Substitutions in a minibinder against a WbuC family cupin

The target was a cupin fold metalloprotein of the WbuC family, from Rhodopseudomonas.

Target sequence: MTEMFRESGSIVELGADWLSRLKAEATASPLGRCRVCVHVDDAAMVQEMILALRQDVLFRPHRHPNKTESFHLIEGALDIVVFDAGGTPLRKVELAAIGGGKSFYYRLNESLYHAILPRTPLVVFHETTTGPFSKTDADFADWAPQQPNELREFLENAMTRAATR

Starting binder sequence: GLFDLLSNDEYDDEFSRKFFKQIQKLMDLIKRYDENGGDSSIADKIYSQIFNISNYFWISESSLSEEEAKEMLSYLEKLIDLMQKVFAKNQ

Predicted structure:
Amino acid sequence: MTEMFRESGSIVELGADWLSRLKAEATASPLGRCRVCVHVDDAAMVQEMILALRQDVLFRPHRHPNKTESFHLIEGALDIVVFDAGGTPLRKVELAAIGGGKSFYYRLNESLYHAILPRTPLVVFHETTTGPFSKTDADFADWAPQQPNELREFLENAMTRAATR
Amino acid sequence: GLFDLLSNDEYDDEFSRKFFKQIQKLMDLIKRYDENGGDSSIADKIYSQIFNISNYFWISESSLSEEEAKEMLSYLEKLIDLMQKVFAKNQ
Repeated sequence: MTEMFRESGSIVELGADWLSRLKAEATASPLGRCRVCVHVDDAAMVQEMILALRQDVLFRPHRHPNKTESFHLIEGALDIVVFDAGGTPLRKVELAAIGGGKSFYYRLNESLYHAILPRTPLVVFHETTTGPFSKTDADFADWAPQQPNELREFLENAMTRAATR
Repeated sequence: GLFDLLSNDEYDDEFSRKFFKQIQKLMDLIKRYDENGGDSSIADKIYSQIFNISNYFWISESSLSEEEAKEMLSYLEKLIDLMQKVFAKNQ
């Protein structure tokens, strides 16, 4: 059971076989997720991965100092909430794959706290972030619940309160 | 075992030390749950600890070699399996 793959080389191509593999691994994973990294190594100035997530996956609101990130939806739907430093929801972004009637692309150009909620049984998306990578502690939001049930409720409430476009 | 990995110089960086400290805490919680005959407040702490470890690992794992990532995940998976057996035993 592997939650992380790497496909690196001079030229990388991912097709339907990889999409099927990521979804199968995320489905089978006790953590509900799987990804393939496509950048050469940790020194790469652009870090890129394709991720599959089950709907029950939760992430604590977090931010990455001095990094930017983007998501491009490949399959399914995903909501994002962005917060200020104190935990006030600023914006909700609703994403779906092209043809799903929502935005397919999201980019965060500032170091703001954010969290995601998958909205379909599986979601697959491309994530790009600023490199190079270094092992550091995550900057998790102190104002967010640490218990999963409380966190899901908190995030759903934040999504209701957050501004849309 | 886990203590052997915690004393391994290969995992002596700050991220690795914090990760395996969280693994140790999870193991201790599972043992306490089993010793206390299935105390639900300890079960809640177990779920929270798994959630915290998975979030910590997710954010940082792209910097790990495939071998490091596989080994670290195997410890978490073994503890999740142990937790499931212990929960079934006490329910």

All structures and effects on binding described here were computed, and none was measured in an experiment.

The first mutant carried L64M, in a binder loop where the leucine lay against the target's K135. Given this substitution, the binder was predicted to bind the target no differently, so the starting design remained the running best. The methionine rested on the target's F133 instead, while contacts elsewhere were lost, including a hydrogen bond from the backbone of binder S54 to target R33. The gain and the losses may have cancelled.

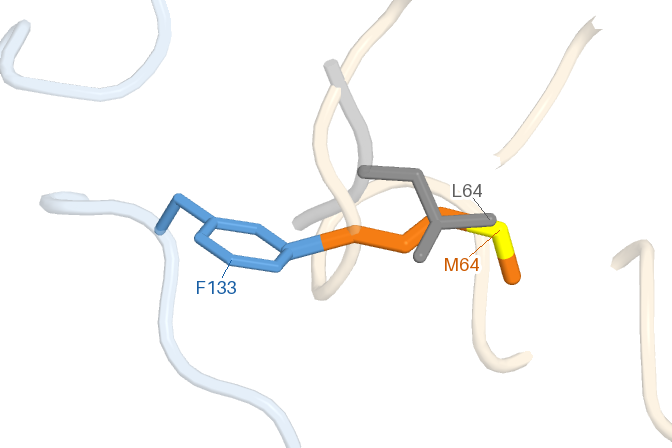
L64M near target F133, with the old binder laid onto the new pose, the old side chain in gray, the new one in orange and the target residue in blue. These views use one predicted model apiece and draw its polar contacts as dashes; only those that persist from model to model count as bonds in the text.

Y56F removed the hydroxyl from a tyrosine in the binder's helix 3 that touched the target's D137 and hydrogen-bonded to it. No effect on affinity was expected, and the tyrosine stayed. The phenylalanine only grazed target D137 and F140, which suggested that the hydrogen bond had been worth little, as is common when water can serve as an alternative partner.

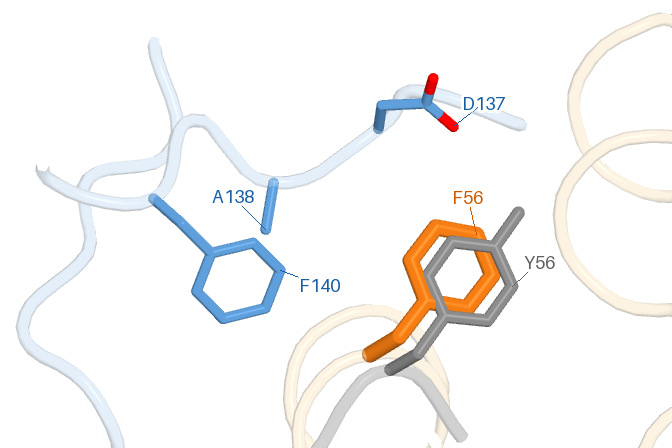
Y56F with target residues D137, A138 and F140.

F57L replaced a helix 3 phenylalanine that made only glancing contact with the target's R33. In terms of predicted binding, it was an improvement, and this mutant became the running best. The leucine had no steady contact with the target. Elsewhere, binder S63 gained a hydrogen bond to the backbone of target S134 and left F133, and binder Y56 stopped packing against target D137. Direct contacts did not explain the gain, although a smaller side chain may have let the helix settle differently.

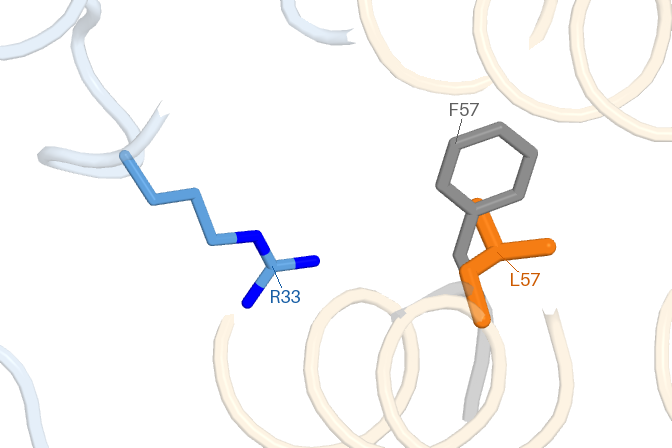
F57L with target residue R33.

E61Q removed the charge from a helix 3 glutamate that lay against the target's M4 and R35 and formed a salt bridge with the arginine. With this substitution, the binder was expected to bind just as before, and E61 was retained. The glutamine still leaned on target R35 and hydrogen-bonded to it, so a neutral polar partner apparently could stand in for the charged one.

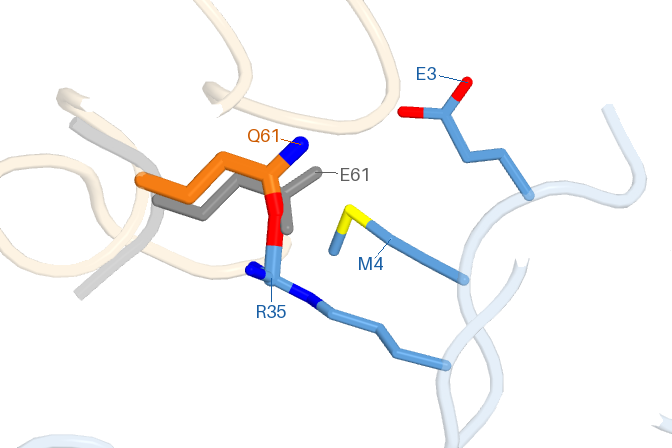
E61Q with target residues E3, M4 and R35.

S65N changed a binder loop serine that brushed the target's D42 and F133. The mutant's modelled grip was no tighter or looser than before, and it was set aside. The asparagine only skimmed target D42, and neither side chain seemed to engage the surface enough to matter.

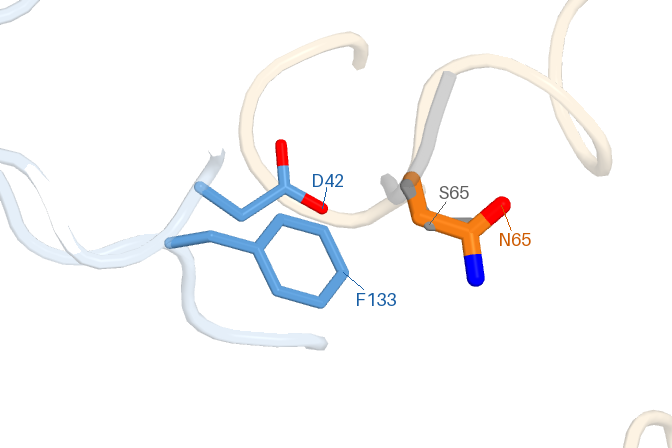
S65N with target residues D42 and F133.

E68D shortened an acidic side chain in the binder's helix 4 that formed a salt bridge with the target's K135. Against the running best, it was predicted to leave binding unchanged, and it was not kept. Aspartate made the same salt bridge, which probably explained why the shorter reach cost nothing.

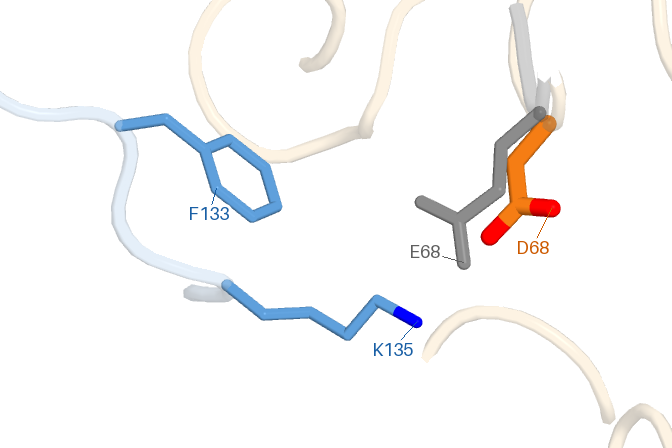
E68D with target residues F133 and K135.

I59F put an aromatic ring in helix 3, where the isoleucine had touched the target's H62, H64, A138 and F140 and hydrogen-bonded through its backbone to H64. Given this substitution, the binder was predicted to bind far better, and the running best now carried both F57L and I59F. The phenylalanine sat against the target's F59, H62 and F140, and the whole pose shifted. Binder F51 reached target F59, binder N52 hydrogen-bonded to target R60, and binder W58 met target C34, while some contacts, such as the hydrogen bond from binder S48 to target Q147, disappeared. A flat ring probably suited this aromatic patch better than a branched aliphatic chain did, though part of the benefit may have come from the new pose.

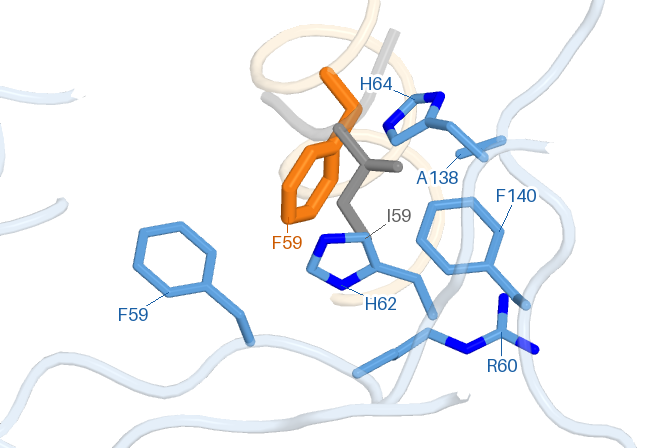
I59F with target residues F59, R60, H62, H64, A138 and F140.

F51L exchanged a ring for an aliphatic chain in helix 3, at a position in contact with the target's L58, F59, R60, P148 and L151. The computed effect on affinity was beneficial, and F51L joined the running best. The leucine kept only target L58, R60 and P148, but binder Y47 now rested on P148 and binder S48 formed hydrogen bonds to R60. The smaller residue may have preserved the useful hydrophobic contact while letting its neighbours approach the target.

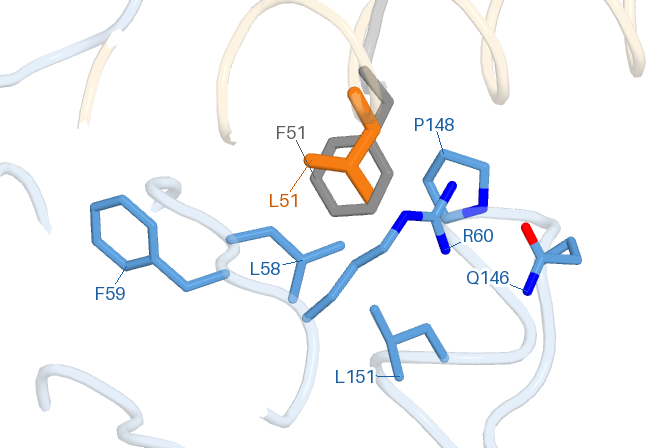
F51L with target residues L58, F59, R60, Q146, P148 and L151.

D44N neutralized a helix 3 aspartate that touched the target's Q147 and hydrogen-bonded to it through the binder's backbone. In terms of predicted binding, this was neither a gain nor a loss, and D44 remained. Asparagine made the same contacts, consistent with an interaction that did not depend on side-chain charge.

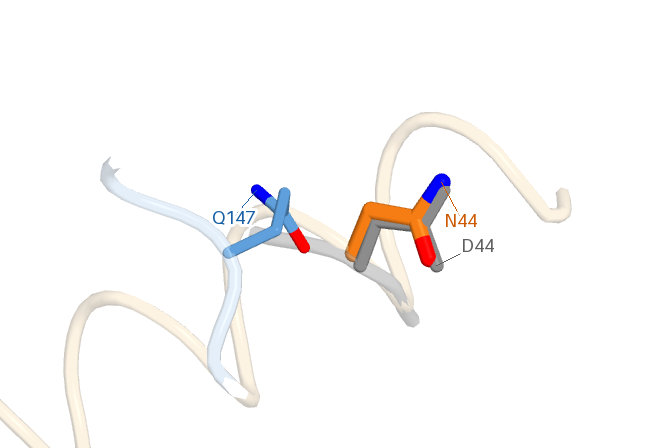
D44N with target residue Q147.

W58H placed a smaller, more polar ring in helix 3. The tryptophan had spread across the target's E3, R33, C34, R35 and F59, with its backbone hydrogen-bonded to R35. With histidine, the binder was expected to bind far less avidly, and the substitution was discarded. The histidine kept the backbone bond and added hydrogen bonds to target R33 and R35, but no longer reached E3 or C34. Hydrogen bonds from binder S48 to target R60 and from binder E77 to target M1 were also lost. The new polar contacts apparently could not replace the broad, largely nonpolar surface of the indole.

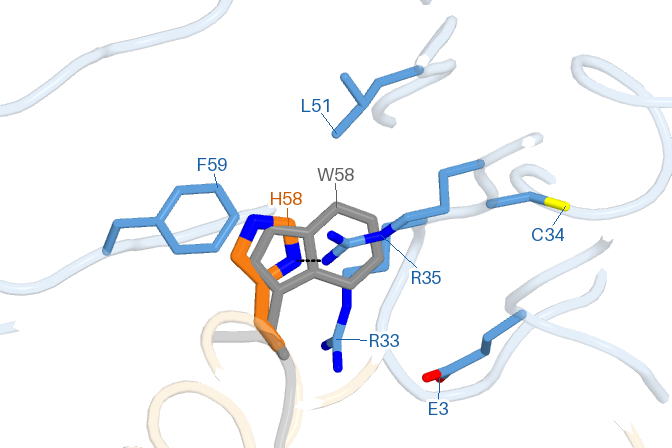
W58H with target residues E3, R33, C34, R35, L51 and F59.

L73F enlarged a helix 4 leucine lying against the target's M1, E3 and L31. The mutant's predicted grip matched that of the running best, which kept its leucine. The phenylalanine held those contacts and added target P30, while binder W58 traded target C34 for target L51. This site seemed to have room for more bulk without rewarding it.

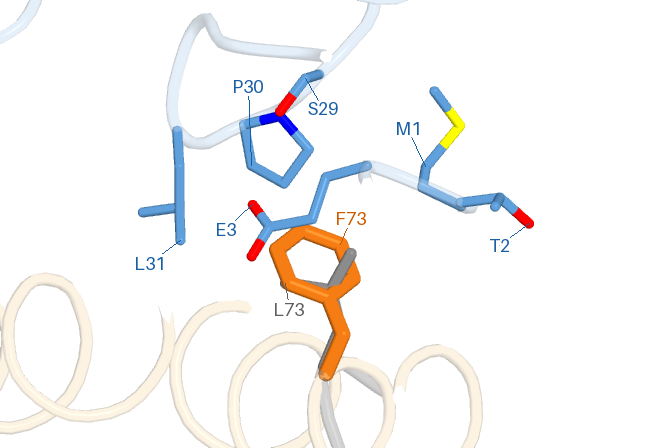
L73F with target residues M1, T2, E3, S29, P30 and L31.

S62P introduced proline near the end of helix 3, where the serine's backbone hydrogen-bonded to the target's R6. Against the running best, it was predicted to make the binder neither better nor poorer, and it was not adopted. Proline preserved that bond and added packing against target R35 and F133. Its usual cost to a helix may have offset the extra contact.

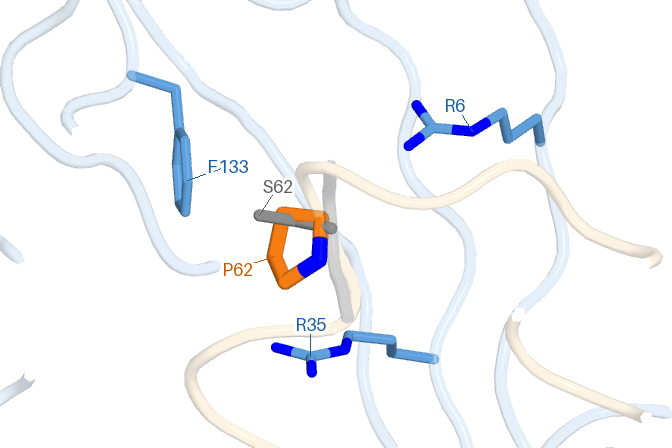
S62P with target residues R6, R35 and F133.

L76I moved the branch point of a helix 4 side chain that rested on the target's L31. Given isoleucine, the binder was expected to bind no differently, so L76 stayed. The isoleucine also met target L31, suggesting that either aliphatic shape could supply this contact.

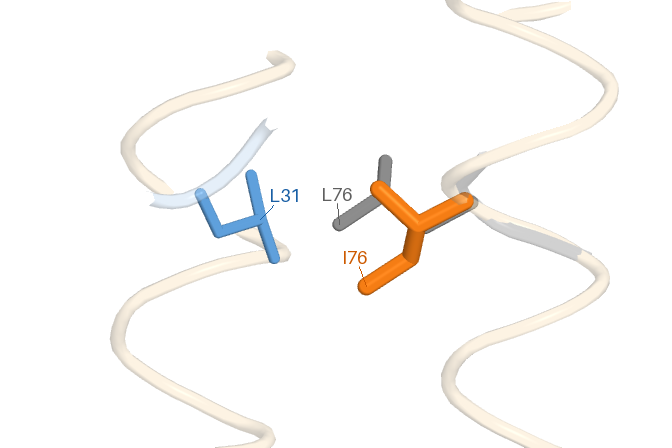
L76I with target residue L31.

L64M was then made on the current running best, in which the loop leucine hydrogen-bonded through its backbone to the target's R6. No effect on affinity was predicted, and the leucine was kept. Methionine made the same backbone bond, which presumably depended little on the side chain.

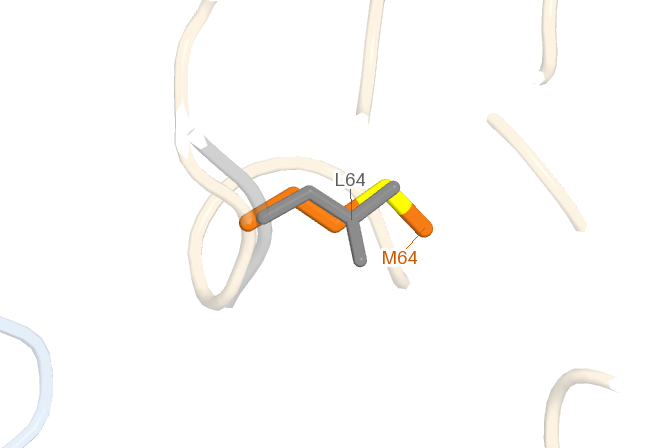
L64M, with no target residue near enough to be drawn.

E77L made a helix 4 position hydrophobic where the glutamate had touched the target's M1 and hydrogen-bonded to its backbone. In terms of computed binding, it was neither a step forward nor a step back, and the running best stood. The leucine gave up that bond and lay against target M1 and P30. Farther away, binder S48 exchanged its hydrogen bonds to target R60 for contacts with Q146 and Q147. These trades appeared to balance.

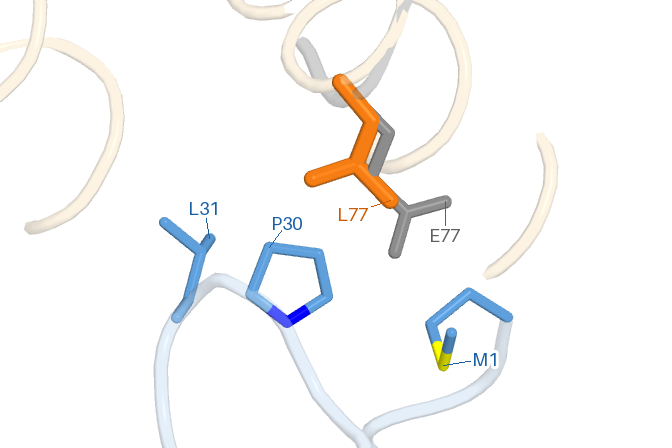
E77L with target residues M1, P30 and L31.

W58F put a smaller nonpolar ring in place of the helix 3 tryptophan that covered the target's E3, R33, C34, R35 and F59. With phenylalanine, the binder was predicted to bind less avidly, and W58 was retained. The new residue kept target R33, R35 and F59 and the backbone bond to R35, and it gained target L51. Like histidine, however, it missed target E3 and C34, and binder E77 lost its hydrogen bond to target M1. The penalty was milder than with histidine, suggesting that both ring size and hydrophobic character mattered here.

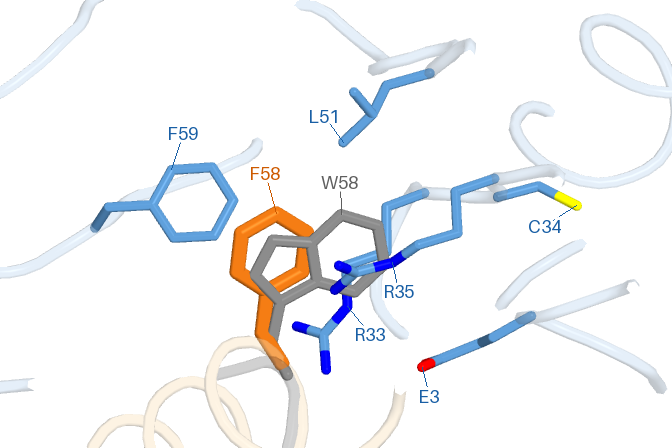
W58F with target residues E3, R33, C34, R35, L51 and F59.

N55H replaced a helix 3 asparagine that hydrogen-bonded to the target's backbone at L58 and R60 and lay against its F59 and F140. The mutant's modelled grip was far looser than before, and it was dropped. Histidine kept all of those contacts and added packing against target R60, while binder S54 lost a hydrogen bond to target R33. The contacts did not readily explain so large a loss. Possibly the bulkier ring met the target's backbone with poorer geometry than the compact amide.

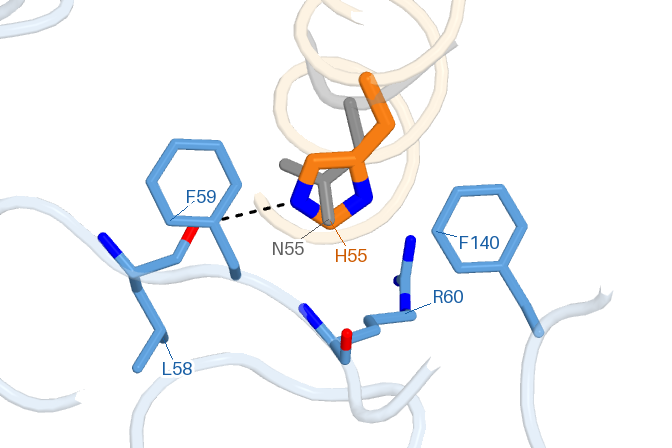
N55H with target residues L58, F59, R60 and F140.

The best design overall carried F51L, F57L and I59F, all in helix 3. It was predicted to bind far better than the starting design, and its interface was modelled with confidence.

Final binder sequence: GLFDLLSNDEYDDEFSRKFFKQIQKLMDLIKRYDENGGDSSIADKIYSQILNISNYLWFSESSLSEEEAKEMLSYLEKLIDLMQKVFAKNQ

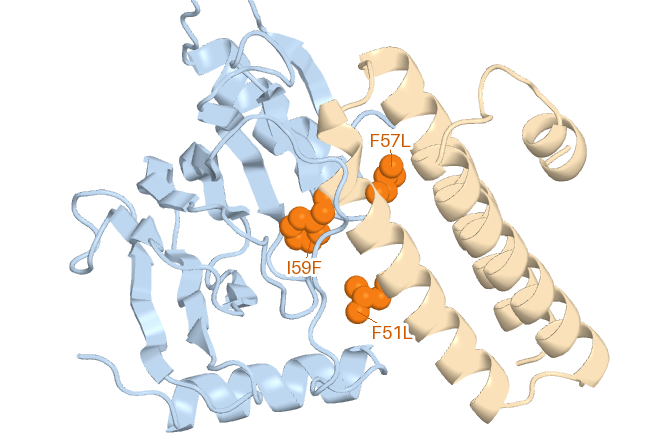
The final complex, with the target in pale blue, the binder in pale orange and the side chains changed by F51L, F57L and I59F as orange spheres.

For this target, the predictions favored an interface carried by binder positions 51, 55, 58 and 59 in helix 3. Position 59 did best with an aromatic ring against the target's F59, H62 and F140, and position 58 with the full breadth of tryptophan over the target's R33 to R35. Position 55 favored a compact asparagine bonded to the target's backbone. Leucine was preferred to phenylalanine at position 51, against target L58, R60 and P148, and also at position 57, where it made no steady contact. The changes to avoid were a smaller ring at 58, especially a polar one, and histidine at 55. The substitutions tried at binder positions 44, 56, 61 and 62, in the following loop and in helix 4 were tolerated, but brought no predicted gain even when they added contacts.